# Fitting a minibinder to a VapC toxin

The starting design is a 64-residue minibinder with three helices, and it has no well-defined resting place on its target, a type II toxin-antitoxin system VapC family toxin from Parolsenella. All structures and binding outcomes here come from computer prediction, not measurement.

Target sequence: MSARILVDTNVWIDNFDGGRATSPSSRAVLDLAKRGSVDLLFSVSSAKDVYYLVANGLKRKARQALGHLSQGDVETARSIASGCVSGMVASATPVALDVSDVWMAEKLQRVHPDFEDCLIMAAAKRAKADYIVTNDEDFRRHSVVPALTPSEALALLA

Starting binder: MDDRETLAQLLILADALNFKDKYVREALIKNLRRLFDRTTNPEIRRIVQRVLDRARSFADDFDD

Backbone model:
Amino acid sequence: MSARILVDTNVWIDNFDGGRATSPSSRAVLDLAKRGSVDLLFSVSSAKDVYYLVANGLKRKARQALGHLSQGDVETARSIASGCVSGMVASATPVALDVSDVWMAEKLQRVHPDFEDCLIMAAAKRAKADYIVTNDEDFRRHSVVPALTPSEALALLA
Amino acid sequence: MDDRETLAQLLILADALNFKDKYVREALIKNLRRLFDRTTNPEIRRIVQRVLDRARSFADDFDD
């Protein structure tokens, strides 16, 4: 059976942003699902974050390059951000948020202070993910579900 | 003015995004087609069509 991997927000951002140093390995991990090697999961909270991070990043780039930001530029950025989220839904299975994730995250904060990361850890544990894939070193060190970088995931699961 | 700015923005965003990803590419194509349909500037229409043709070539190379 395919390994179930929950993909953290930063790996999705790497895939959509072609200019980051980790983008090639992050894209390659996501491509494993096309070959049937893995089943991809994501927390619904990551979809929200991808939408806003992509939209805000594009608005910032447009403002820097053009010297201003029109309403049409904002609408274009939002349209592309929505497309990125549609891609997540098309290629992976969302893990719904649950109130138990909040209770678990409060306990996990005793080891890892970032509450948002702990919500992702809780979702991964509840969904019975085999691994989390993330570029965040502290996350990987503290996670209760085994966490791998994209490169480590490729070495293990490709 | 608006059409030229929109074109410039779309080209900037295409450079910033991973155009090999099908869903990013399709979102950009949607916005390029919208500009193509609304613009009255034949130069802009011609540039947009060239970008759309190049995007189809990427789809052939990178999509299933």
């Amino acid at each position: 059976m395919s390994a179930r991997i929950l993909v953290d927000t930063n790996v999705w951002i790497d895939n959509f942003d072609g200019g980051r140093a980790t983008s090639p390995s992050s894209r390659a991990v996501l491509d494993l699902a096309k070959r049937g090697s893995v089943d991809l999961l994501f927390s619904v909270s990551s979809a929200k974050d991808v939408y806003y991070l992509v939209a805000n990043g594009l608005k910032r780039k447009a403002r820097q390059a053009l010297g201003h930001l029109s309403q049409g530029d904002v609408e274009t950025a939002r349209s592309i951000a929505s497309g990125c989220v549609s891609g997540m839904v098309a290629s992976a299975t969302p893990v719904a948020l649950d109130v138990s994730d909040v209770w678990m995250a409060e306990k996990l904060q005793r080891v890892h202070p970032d509450f948002e990361d702990c919500l992702i850890m809780a979702a991964a544990k509840r969904a019975k993910a085999d691994y989390i894939v993330t570029n965040d070193e502290d996350f990987r060190r503290h996670s209760v579900v085994p966490a791998l970088t994209p490169s480590e995931a490729l070495a293990l699961l490709a | 003015m608006d059409d030229r700015e929109t074109l410039a923005q779309l080209l900037i965003l295409a450079d910033a995004l991973n155009f090999k990803d099908k869903y990013v590419r399709e979102a950009l194509i949607k916005n390029l087609r919208r500009l193509f349909d609304r613009t009255t500037n034949p130069e802009i229409r011609r540039i947009v069509q060239r970008v759309l043709d190049r995007a189809r070539s990427f789809a052939d190379d990178f999509d299933d």

Each round mutates the working design, the best binder so far.

## Round 1: N18P

The binder's N18, in helix 1, has no reliable contacts yet. What does proline here do to affinity?

Predicted affinity decreases, and the binder remains unplaced. Proline lacks a backbone amide hydrogen and may disturb the helix.

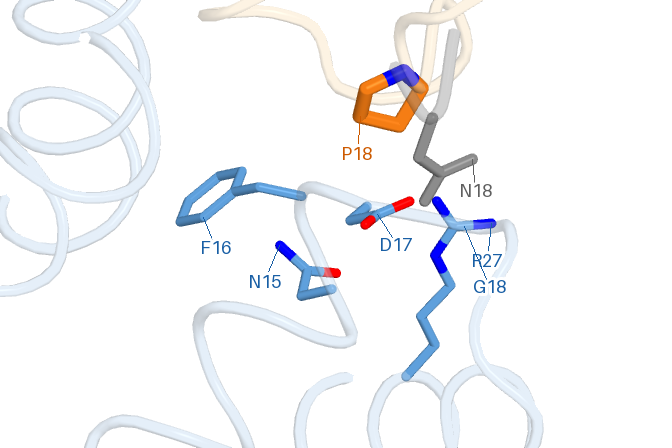
N18P near the target's F16 and R27, with the old side chain gray, the new one orange and target residues blue. Throughout, dashed lines are the polar contacts of just the one model drawn; a bond that most other predictions lack is treated as absent in the text.

## Round 2: Q9R + R34E

Neither Q9 in helix 1 nor R34 in helix 2 has a known partner. Does adding one charge and reversing another outperform the working design?

No, the variant is predicted to underperform. With no dependable pose, contacts cannot say why.

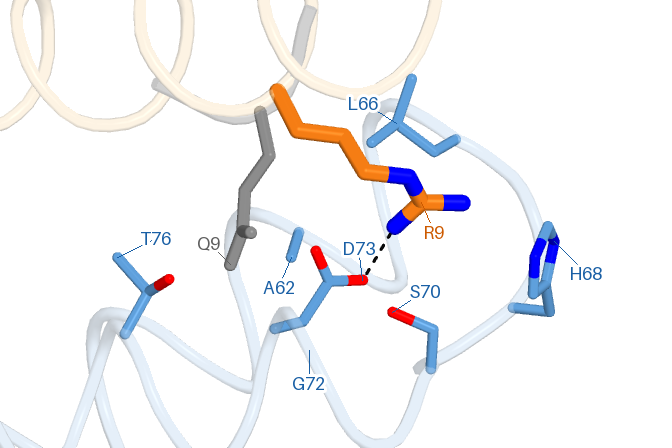
Q9R near the target's G72, D73 and T76.

## Round 3: L17Y + Y23L + V24Y

These mutations rearrange bulky side chains in helices 1 and 2, where contacts are still undefined. Can the variant out-bind the working design?

It falls short in the prediction and finds no settled position.

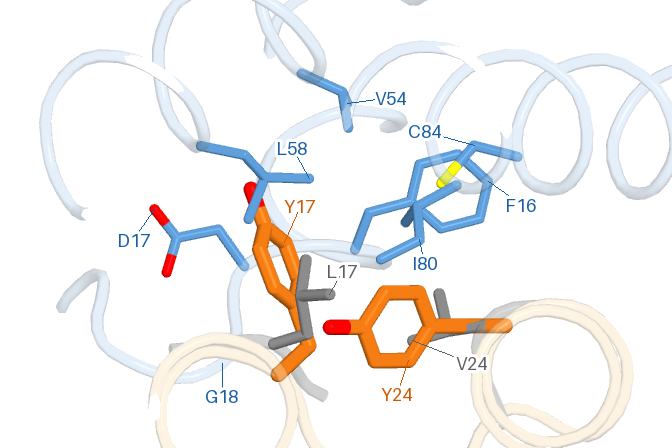
L17Y and V24Y near the target's F16, I80 and C84.

## Round 4: L17F + L28Y

Leucines in helices 1 and 2, both without established contacts, become aromatic. How does that look for binding?

Poor: modelled binding deteriorates, and the placement stays uncertain.

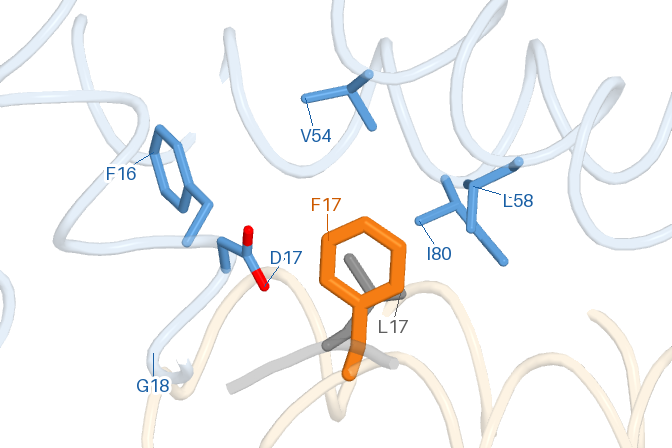
L17F near the target's F16, L58 and I80.

## Round 5: I12F + K20Y + A27W

Rings replace I12 in helix 1, K20 in the following loop and A27 in helix 2, none with a known partner. Is affinity likely to rise or fall?

It is predicted to fall. No interface emerges to explain the loss, and the starting design stays.

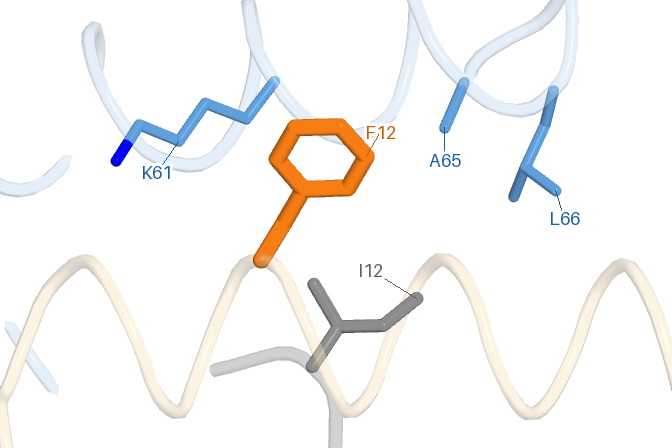
I12F near the target's K61, A65 and L66.

## Round 6: Q9M + L28I

Polar Q9 becomes methionine and L28 its branched isomer, both in a binder that is still unplaced. How well does it bind afterward?

Better than before, the prediction says, and a clear pose appears. M9 rests against the target's G72 and D73, while I28 only grazes its I80. Methionine's flexible, nonpolar chain may suit the surface exposed by glycine, though either mutation could be responsible. Both join the working design.

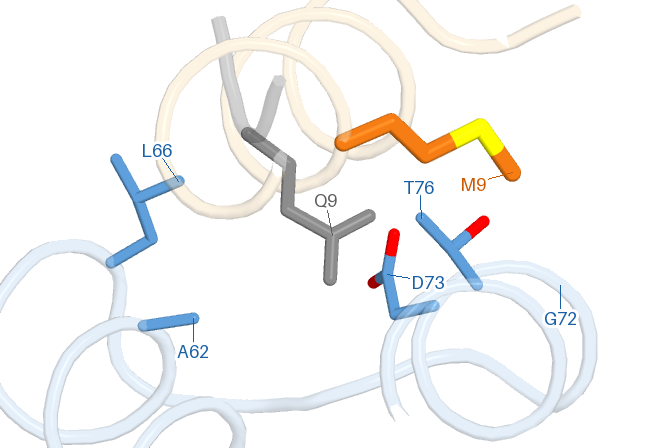
Q9M near the target's G72, D73 and T76.

## Round 7: F19M

At the end of helix 1, the binder's F19 lies against the target's F16, D17 and C84. What effect does methionine have?

Predicted affinity increases greatly, and M19 is kept. It still meets F16 but trades D17 and C84 for L58 and I80. A flexible chain probably fits among these hydrophobic residues better than a rigid ring. The binder's N18 also gains a backbone hydrogen bond to the target's R27, although the binder's K20 now sits near that same positive charge.

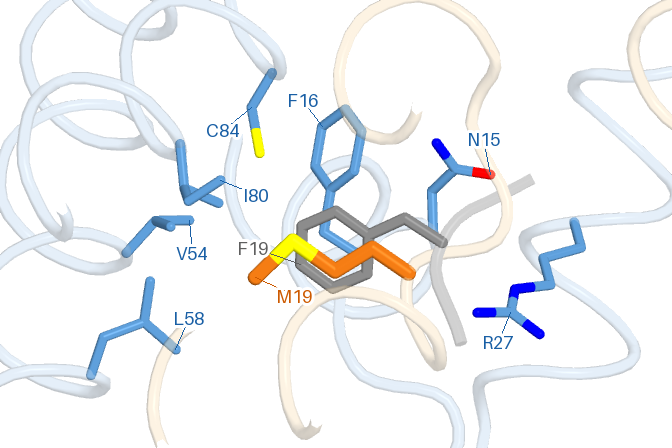
F19M among the target's F16, L58, I80 and C84.

## Round 8: R56K

R56, in helix 3, makes no lasting contact with the target. Does lysine outperform it?

No, predicted performance is on par. K56 keeps the charge and likewise stays off the interface, so little change makes sense. R56 remains.

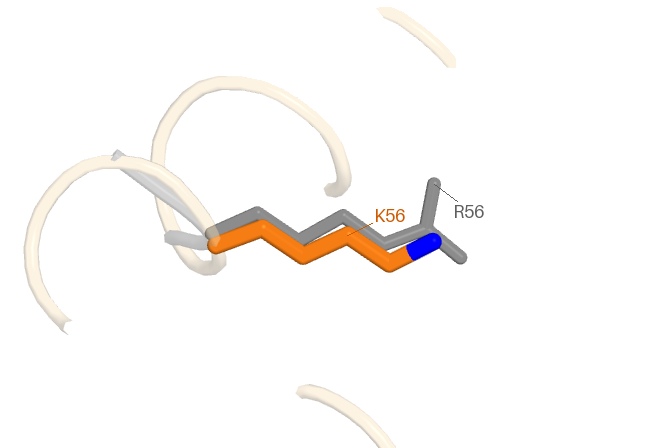
R56K, with no target residue close enough to be drawn.

## Round 9: I12R

The binder's I12 nestles among the target's L58, A62, D73, T76 and A77. Can arginine here out-bind the working design?

No, it is predicted to fall short. The pose shifts, leaving R12 against A65. The binder's M9 loses G72 and its L13 loses T76, while its E5 moves from S70 to L66 and H68. A long, charged side chain seems ill suited to this largely nonpolar hollow.

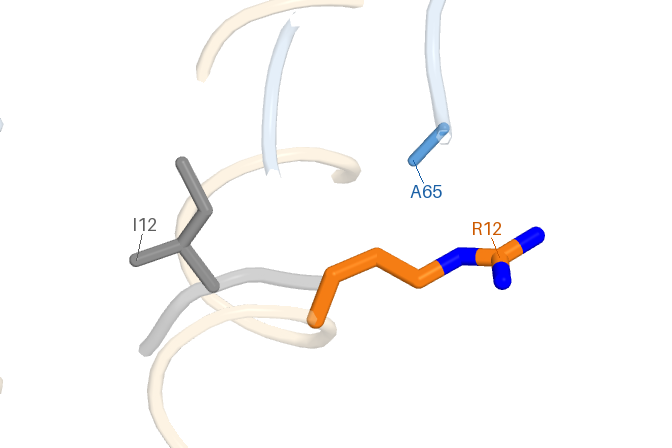
I12R near the target's A65, with the old binder laid onto the new pose.

## Round 10: A8I + A27G

The binder's A8 brushes the target's A62, L66 and D73, and its A27 brushes S79 and I80. How does enlarging the first and shrinking the second look?

Very poor: predicted binding deteriorates sharply, and the defined pose disappears. Isoleucine might crowd the interface, or glycine might loosen helix 2.

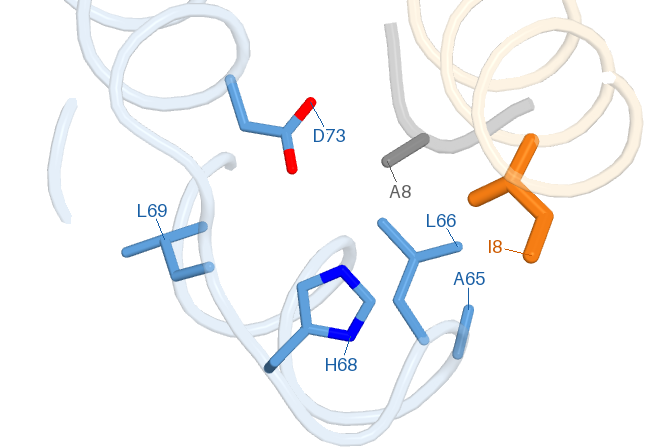
A8I near the target's A65, L66 and D73.

## Round 11: I12V + D21L

I12 occupies its hollow by the target's L58 and A62, while the binder's loop residue D21 leans on the target's F16. Is this pair likely to gain or lose affinity?

A large loss is predicted, with no reliable pose. Valine may underfill the hollow, or the loop may need aspartate for its shape.

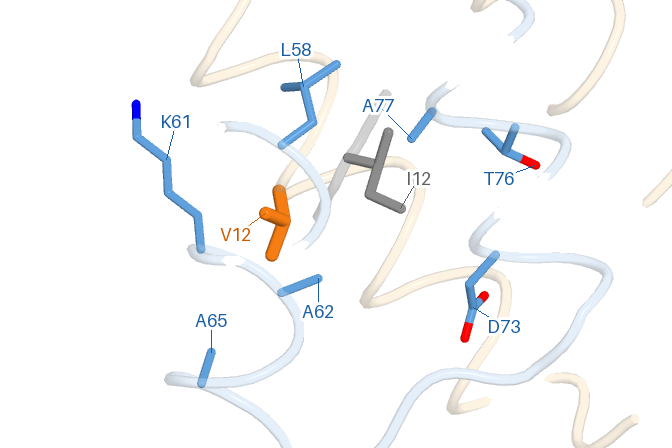
I12V near the target's L58, A62 and T76, with the variant laid onto the earlier pose.

## Round 12: E5D + I12T

The binder's E5 touches and hydrogen-bonds to the target's S70, and I12 sits in the same hollow. How well does it bind with both shortened?

Less well, by prediction. The pose shifts: D5 hydrogen-bonds to the target's H68, T12 meets A65, and the salt bridge from the binder's D15 to the target's K61 breaks. The resemblance to round 9 suggests that polar residues at position 12 unseat helix 1, though E5D may contribute.

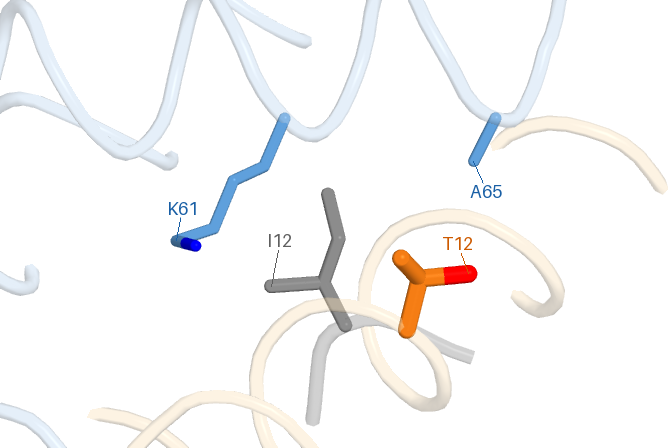
I12T near the target's K61 and A65, with the old binder laid onto the new pose.

## Round 13: M19F + Y23S + N31H

M19 contacts the target's F16, L58 and I80. In helix 2, Y23 covers its G83, S86, G87 and A90, and N31 hydrogen-bonds to its S79. What does replacing all three do?

Predicted affinity drops steeply, and the binder loses its placement. M19F undoes an earlier gain, but F19 did allow a pose in round 6, so losing tyrosine's broad ring or asparagine's bond probably adds to the damage.

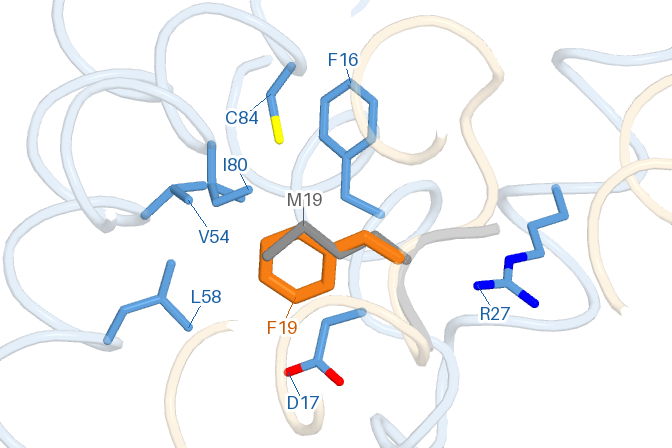
M19F among the target's F16, L58 and I80.

## Round 14: L13F

The binder's L13, in helix 1, presses on the target's T76 and I80. Does phenylalanine outperform it?

No, the two are predicted to be on par. F13 also reaches L58, A62 and A77, but the pose shifts, and the binder's I12 loses L58 and its M9 loses G72. Gains and losses appear to cancel, and L13 stays.

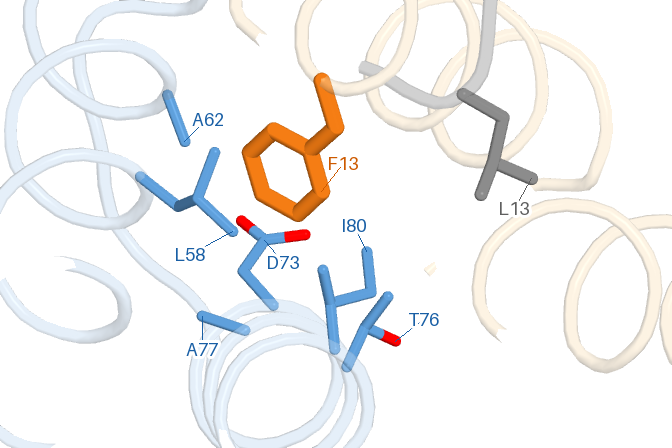
L13F near the target's L58, T76 and I80, with the old binder laid onto the new pose.

## Round 15: L7F + N18I

The binder's L7 skims the target's L66, and N18 makes its backbone hydrogen bond to R27. Can two more hydrophobic replacements out-bind the working design?

No, they fall far short in the prediction, leaving no settled pose. Branched isoleucine could distort the backbone near the helix end, or phenylalanine could be too bulky.

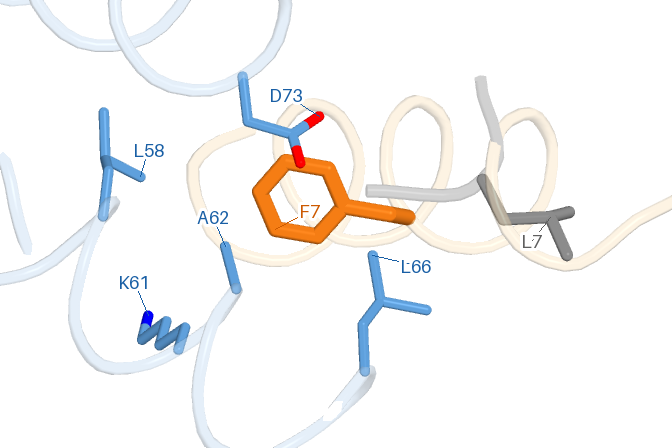
L7F near the target's A62, L66 and D73.

## Round 16: A8G + A27V + D61R

A8 lightly touches the target's A62, L66 and D73, and A27 its S79 and I80. The binder's D61, in helix 3, has no steady partner. How does this combination look?

Promising: predicted binding improves, and all three are kept. G8 grazes L66 and D73, V27 packs against S79, and R61 stays off the interface. The binder's L11 now meets L66 and its E5 hydrogen-bonds to the G72 backbone, while M9 loses its packing against D73. Less bulk at 8 and more at 27 may seat the helices better. That would fit round 10, though neither round isolates a mutation.

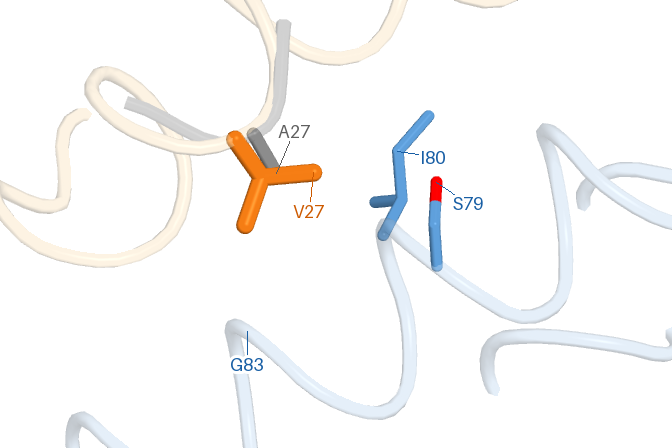
A27V near the target's S79, I80 and G83.

## Round 17: L11V + L13M + N31D

L11 rests on the target's L66 and L13 on its T76 and I80, while N31 now only brushes T76 and S79. Is affinity likely to rise or fall?

Neither: predicted affinity holds. V11 loosens from L66 and M13 keeps only T76, but D31 hydrogen-bonds to S79, perhaps compensating. The working design is unchanged.

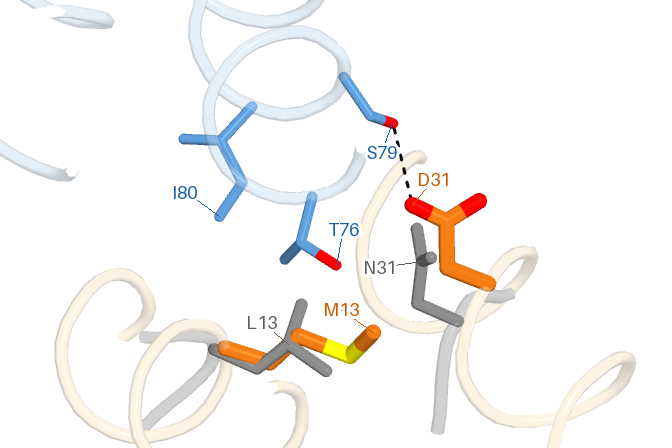
L13M and N31D near the target's T76, S79 and I80.

## What this target wants

The best design comes from round 16 and carries A8G + Q9M + F19M + A27V + L28I + D61R. It has a confidently modelled interface and is predicted to bind far better than the start.

Final binder: MDDRETLGMLLILADALNMKDKYVREVIIKNLRRLFDRTTNPEIRRIVQRVLDRARSFADRFDD

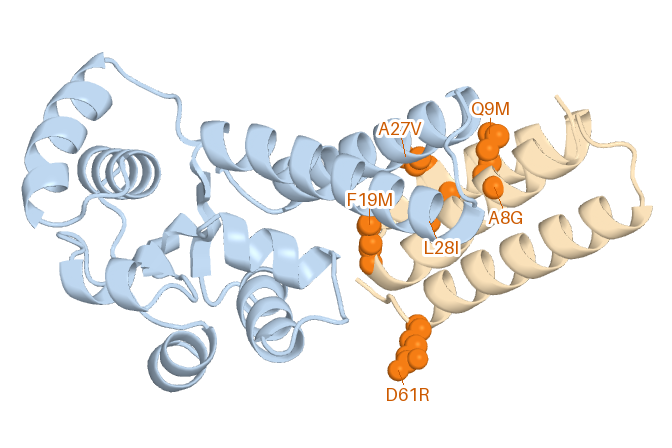
The final complex, with the target pale blue, the binder pale orange and side chains that differ from the start as orange spheres.

The predictions favor a nonpolar face on helix 1. Flexible methionine at 19, against the target's F16, L58 and I80, gives the clearest single gain. Isoleucine suits position 12, by the target's L58, A62 and T76, and position 13 tolerates leucine or phenylalanine. The binder's M9, L11 and A16 extend this face to G72, L66 and I80, respectively.

On helix 2, the favored design lays Y23 across the target's S86, G87 and A90, V24 on G83 and C84, and V27 on S79. Polar links complete the interface: the binder's E5 to the G72 backbone, D15 to K61, and N18 to R27 through a backbone hydrogen bond. In the loop, the binder's D21 rests on the target's F16.

The predictions disfavor arginine at 12, phenylalanine at 19 and proline at 18. On weaker evidence from combined mutations, they also discourage shrinking positions 12, 23 or 27 and adding bulk at 7 or 8.